User: The target is ribosome maturation factor RimM from Haliscomenobacter.

Target sequence: MDKYIAIGRVSKTHGVDGAVKLKIKERYFDDFAEAEVLFVESAGKVVPYFIEEFRGGLDPIVKFEDLDNRELAQALGGKEIFMRESDLLPVAEEVGAGVEQYERFVHYSLIDQDLGDLGKIEEVIESPGQYLGILHYKGREVTVPLNPVFIQSVDHKGKKVLVDLPEGLLDL

Starting minibinder: MPSFRQLEERFFEAVRRRGVRFEENEYLQQFFEALADLLFALYRRIRRRGGEDIERELEELIARVAEIMENEYRKEQQ

Folding the sequences together gives this model.
């Protein structure tokens, strides 16, 4: 019934009390952070492991319920971690446009009305309520909202997105 | 770790402490919501890095975003 989505992998055990260190794919971190259960494939079956607590970022240390010793945790080493598709956070919905419309902006030039050409958009990511363009500007990774408040126009032939960004936004 | 709603509430309070009142201005409401979404996305980046100063970084981020909101509010008053 449920479809399972690979979100990362168990890297190694941590400590003697059964905690494990995971590697979580960046695009699934927010889903992982809200998750109550993860799944591990073992012998052709998908086995649930309930999260007791975790700490850290993309390489979190996770304690699973009822997994209380290092030997049991070692059995998970190297295995892929899944979430049910139904447990993933909802994808933002757009009025009149789908995710693929905003993903087409990858490689478009981002042009600010005051600052001029900020560079090419390297990535478009989804966030609740909007899409975000990621680029490097003056040697720094910056994140720019791609939503109607800031977008002034889009030139698809020229591959340009004209924006009007408030002062200070690029310094965030 | 704050949820989106809790983060938005902290941002709203930070904006209110700066004297910004926008509830009857549709543009400023849209601007606030766009900044709140950006704030949440940047908070997720802070959280993904991990570390021991996440709350301090978040407070600094909220203050900076609130300043941007305040500046837009001032423009709308002119």
């Amino acid at each position: 019934m449920d479809k399972y989505i690979a979100i990362g992998r168990v890297s190694k055990t941590h400590g003697v009390d059964g905690a494990v260190k995971l590697k979580i794919k960046e695009r699934y971190f927010d889903d992982f952070a809200e998750a109550e259960v993860l799944f591990v494939e073992s012998a052709g079956k998908v086995v649930p492991y309930f999260i007791e607590e975790f700490r850290g970022g993309l390489d979190p240390i996770v304690k699973f319920e009822d997994l209380d010793n290092r030997e049991l945790a070692q059995a998970l080493g190297g295995k892929e971690i899944f979430m049910r598709e139904s447990d993933l956070l909802p994808v933002a919905e757009e009025v009149g446009a789908g995710v693929e419309q905003y993903e087409r902006f990858v490689h478009y030039s981002l042009i600010d009305q005051d600052l001029g050409d900020l560079g090419k958009i390297e990535e478009v990511i989804e966030s609740p309520g909007q899409y975000l363009g990621i680029l490097h500007y003056k040697g720094r990774e910056v994140t720019v909202p791609l939503n109607p408040v800031f977008i002034q126009s889009v030139d698809h032939k020229g591959k340009k997105v004209l924006v009007d960004l408030p002062e200070g936004l690029l310094d965030l | 770790m704050p949820s989106f709603r809790q983060l938005e509430e902290r941002f709203f309070e930070a904006v209110r402490r700066r004297g910004v009142r926008f509830e009857e201005n549709e543009y400023l409401q849209q601007f606030f919501e766009a900044l709140a979404d950006l704030l949440f996305a940047l908070y997720r980046r802070i959280r993904r890095r991990g570390g021991e100063d996440i709350e301090r970084e978040l407070e600094e981020l909220i203050a900076r975003v609130a300043e941007i909101m305040e500046n837009e509010y001032r423009k709308e008053q002119q």

All structures and outcomes here are computed predictions, not laboratory measurements.

Is the binder mutant Q30Y+L42Y+R48F+I68H predicted to bind more strongly than the start?

Advisor: No, far more weakly, with no reliable pose. In the starting binder, L42 on helix 2 and I68 on helix 3 pack against target L172, and R48 forms salt bridges with target E26 and D30. Crowding that leucine and removing the charge could both hurt.

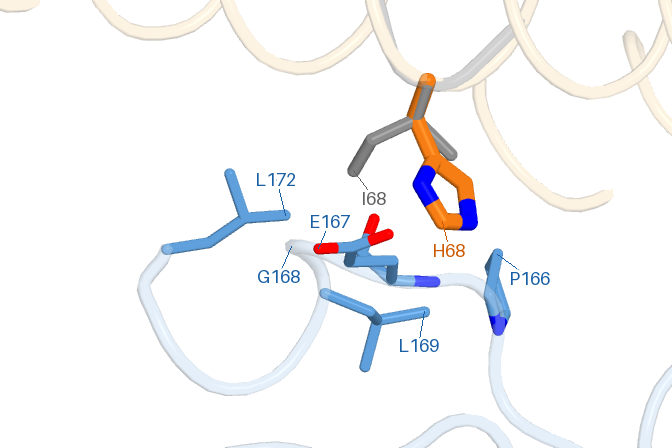
I68H overlaid on the earlier pose near target P166, L169 and L172, with the old side chain gray, the new one orange and target residues blue. Throughout, dashed lines are the polar contacts of just the one model drawn; only those that persist from model to model count as bonds in the text.

User: Is predicted binding lower or higher after F31W+R45T+R47W+V65F?

Advisor: Much lower, and the placement is uncertain. Binder F31 lies against target F150 and P166, and V65 against target L172, where larger rings may not fit. Threonine also cannot replace R45's salt bridge to target E141.

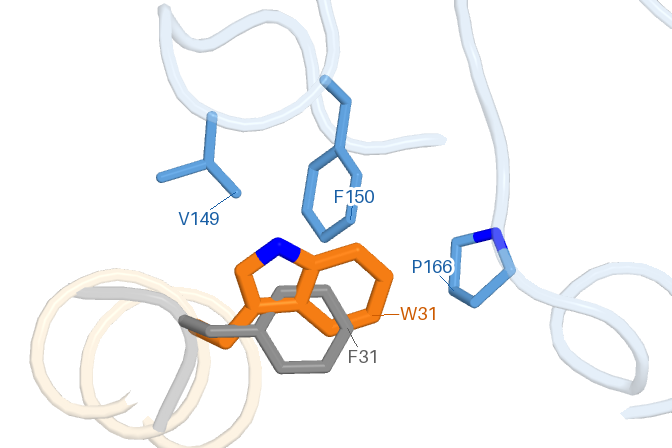
F31W overlaid on the earlier pose beside target V149, F150 and P166.

User: Q30E+F40Y would impair recognition of the target. True?

Advisor: Not true; predicted recognition holds steady. On helix 2, position 30 only grazes target V149 either way, and tyrosine preserves F40's ring contact with target P128. The start remains the baseline.

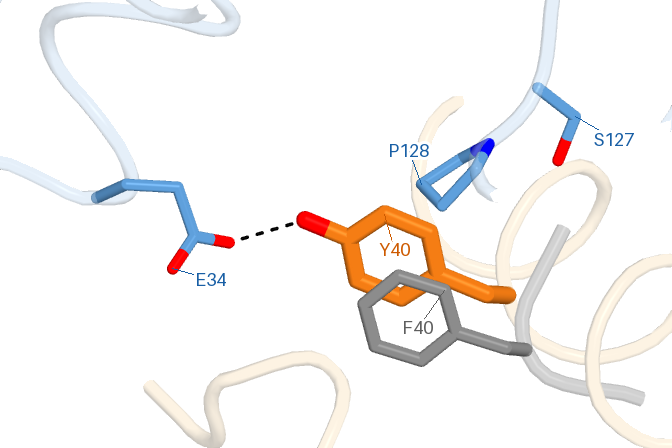
F40Y with target E34, S127 and P128.

User: Is R48L+I68V expected to bind more strongly than the baseline?

Advisor: No, more weakly. Leucine keeps R48's packing but loses both salt bridges. The shorter valine still reaches target P166 and G168, but no longer L169 or L172. Binder R45's hydrogen bond to target T143 also disappears.

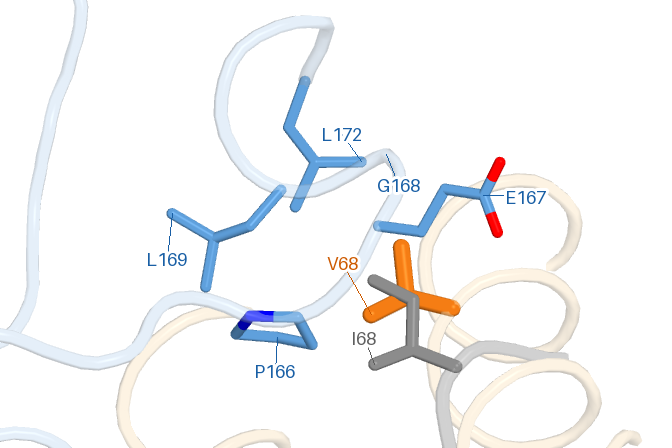
I68V beside target P166, G168, L169 and L172.

User: Does L42V+R48Y lower or raise predicted binding?

Advisor: It lowers it. Valine hardly reaches target L172, while tyrosine keeps only target L58 among R48's partners. Binder R45 again loses its bond to target T143.

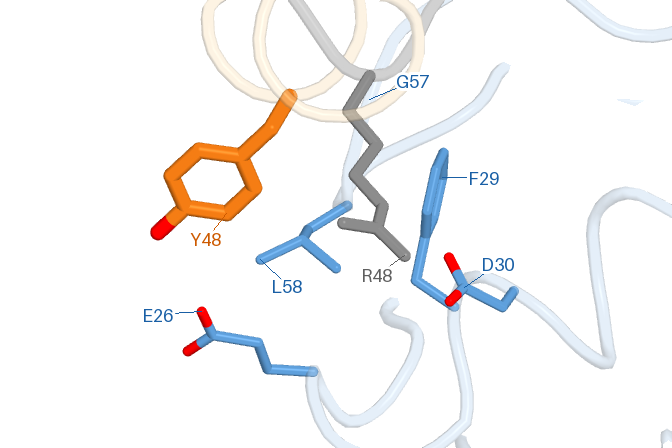
R48Y near target E26, F29, D30 and L58.

User: Would L38Q+L61V+R64F+V65P impair recognition?

Advisor: Yes, severely in the prediction, which finds no dependable pose. Glutamine puts a polar group where binder L38 meets the nonpolar target P145 and L169. Phenylalanine cannot make R64's hydrogen bond to the target D171 backbone, and proline may disrupt helix 3.

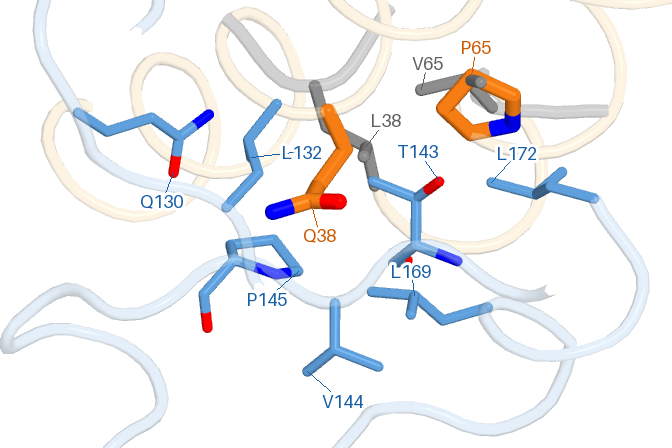
L38Q and V65P overlaid on the earlier pose near target P145, L169 and L172.

User: Is F40T+R44L+L61K+R64L a stronger binder in the prediction?

Advisor: No, weaker. Binder position 40 lets go of target P128, and position 44 loses its salt bridge to target D30 and hydrogen bond to S127. Binder L64 still touches target L172, but cannot hydrogen-bond to D171 as arginine does.

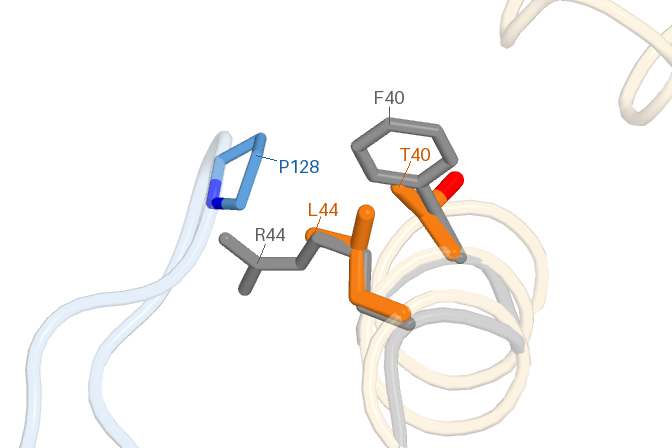
R44L and F40T near target P128, with the old binder overlaid on the new pose.

User: Is modelled binding lower or higher with F31D+A34R+L38M+R44N?

Advisor: Much lower, with no settled pose. Binder F31 and A34 on helix 2 both rest on target F150. Placing charges against that hydrophobic surface is probably costly, though the four mutations cannot be separated.

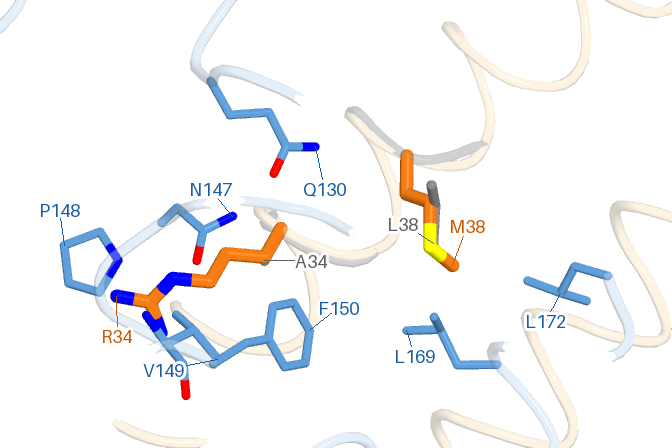
L38M and A34R overlaid on the earlier pose near target V149, F150 and L169.

User: D37A+N71R would impair recognition. True?

Advisor: Not true; predicted recognition improves greatly, and this mutant becomes the baseline. A37 on helix 2 keeps the aspartate's contact with target Q130 and adds a backbone hydrogen bond to S127, perhaps because a small, neutral residue can sit closer. On helix 3, N71 has no lasting contact, whereas arginine lies along target E167 and hydrogen-bonds to its backbone.

Binder S3, F4 and Y27 also gain contacts with target E34, P128 and V149, respectively, while binder R47 and R48 leave target F29. Neither mutation can be credited alone.

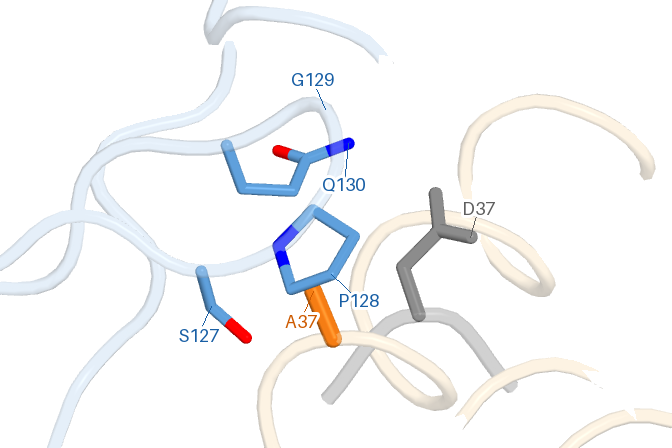
D37A beside target S127, P128 and Q130.

User: Is L35Q+F40I predicted to be stronger than this new baseline?

Advisor: No, far weaker. Isoleucine keeps target P128 but loses the contact F40 now makes with target D30. Binder position 35 only brushes target F150 and L169, so the contacts hardly explain so large a drop. Glutamine there might unsettle the binder's own core.

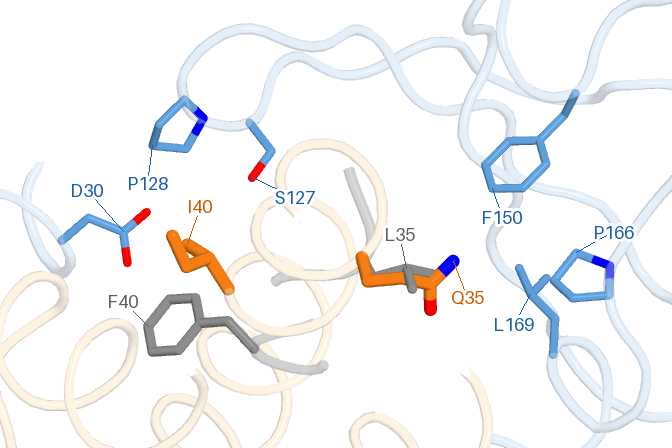
F40I and L35Q with target D30, P128, F150 and L169.

User: Does predicted binding fall or rise with F4K+Y27W+R44E+R71H?

Advisor: It falls. Binder position 4, on helix 1, loses a backbone hydrogen bond to target E34. Glutamate at 44 replaces a salt bridge to target D30 with a like charge, and histidine loses R71's bond to target E167. Binder W27 keeps its contact with target V149.

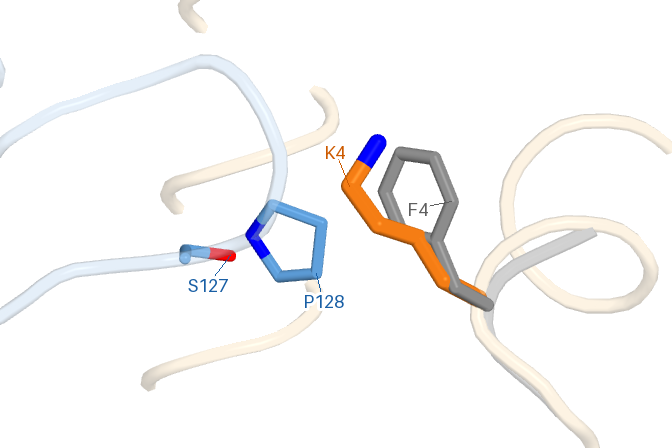
F4K near target S127 and P128, with the old binder overlaid on the new pose.

User: Would F4I+Y27H+R45Y+R64N impair recognition?

Advisor: Yes, predicted recognition is greatly impaired. The arginine replacements remove the salt bridge to target E141 and the hydrogen bond to target D171. Binder I4 shifts from target P128 toward E34, and H27 scarcely meets target V149.

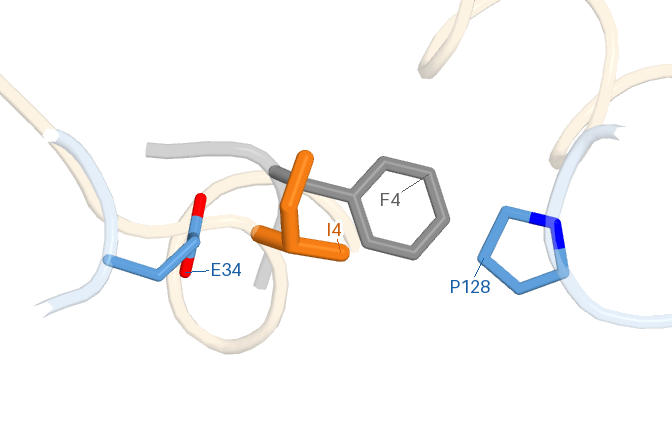
F4I with target E34 and P128.

User: Is E33M+A34V+I68P+R71K expected to bind more strongly?

Advisor: No, far more weakly, without a trustworthy pose. Binder A34 nestles against target P145, N147 and F150, where branched valine may lack room. Proline replaces I68's broad hydrophobic contact and probably distorts helix 3.

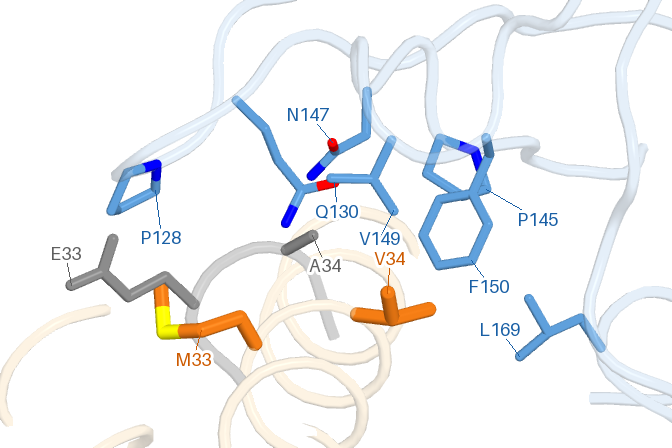
A34V and E33M near target Q130, P145, N147 and F150.

User: Is computed binding lower or higher after L38V+R71E?

Advisor: Lower. Valine keeps target P145 and L169 but falls short of T143. Glutamate at 71 loses arginine's hold on target E167, which may repel it. Binder I68 also loses target L169.

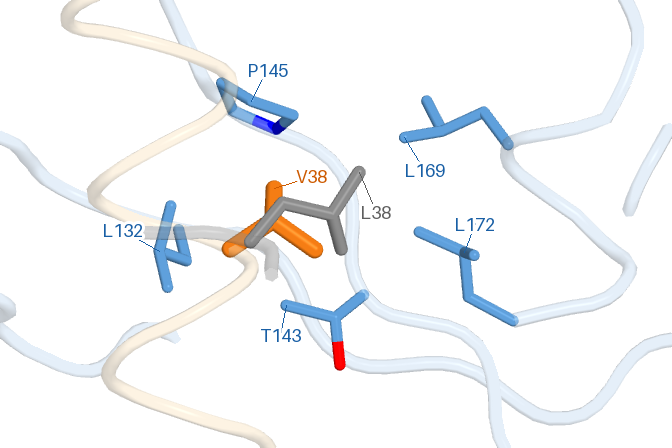
L38V near target T143, P145 and L169.

User: R5L+F31D+A34L+F40Y would impair recognition. True?

Advisor: True, the predicted loss is large. Aspartate gives up F31's packing on target V149, F150 and P166. Binder L34 gains a backbone bond to target Q130 but leaves P145. F40Y is tolerated in an earlier mutant, so suspicion falls more on the other mutations.

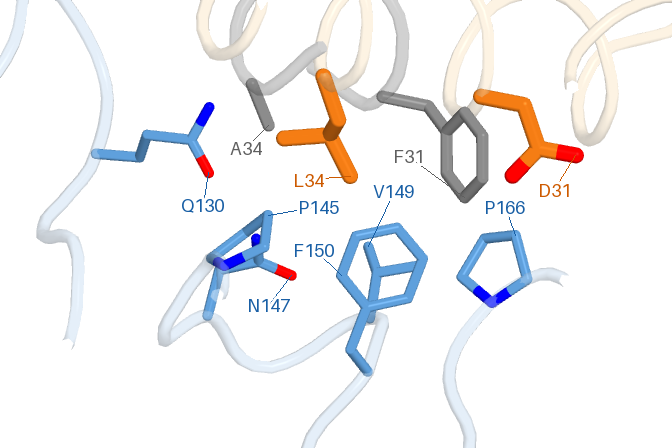
A34L and F31D near target P145, V149, F150 and P166.

User: Is N25S+Q30E+E33K+E52G a stronger binder in the prediction?

Advisor: Yes, stronger, and it becomes the baseline. The contacts at these sites do not explain why. Binder loop positions 25 and 52 have no steady target partner, while 30 and 33 still only skim target N147, V149 and Q130. An effect on the binder's shape or charge distribution is possible.

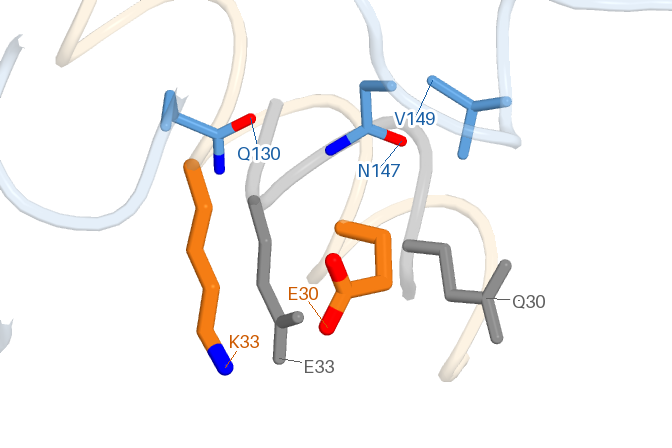
Q30E and E33K near target Q130, N147 and V149.

User: Does R5E+L7V+E9R+E30N lower or raise predicted binding?

Advisor: It lowers it. In this baseline, R5 on helix 1 forms a salt bridge with target E34. Reversing its charge removes that link, and binder S3 loses the same partner. Binder positions 7 and 9 have no steady target contact, and 30 remains marginal.

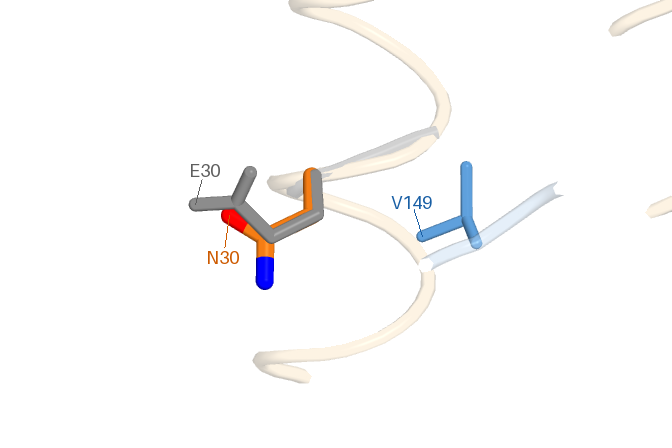
E30N near target V149, with the old binder overlaid on the new pose.

User: Which design comes out best?

Advisor: The one carrying N25S+Q30E+E33K+D37A+E52G+N71R. It is predicted to bind far better than the start, with a confidently modelled interface.

Final sequence: MPSFRQLEERFFEAVRRRGVRFEESEYLQEFFKALAALLFALYRRIRRRGGGDIERELEELIARVAEIMEREYRKEQQ

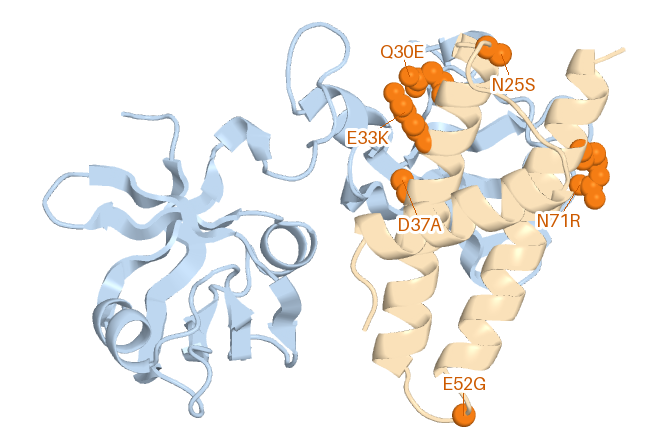
The final complex, with the target pale blue, the binder pale orange and side chains that differ from the start as orange spheres.

User: What does this target want from a binder?

Advisor: The predictions favor a hydrophobic face across helices 2 and 3. Binder F31 covers target V149, F150 and P166, while L38, L42, V65 and I68 cover the patch around target L169 and L172. Alanine suits binder positions 34 and 37, and aromatic rings at 4, 27 and 40 meet target P128 and V149.

Around that face, they favor arginines: binder R5 and R45 pair with target E34 and E141, and R64 and R71 bond to the backbones of target D171 and E167.

They disfavor charged or polar groups in the hydrophobic center, shorter side chains at binder 38, 42 or 68, bulk at 34, prolines in helix 3, and acids facing the target's acidic residues. Because every mutant combines mutations, these preferences for individual positions remain inferences.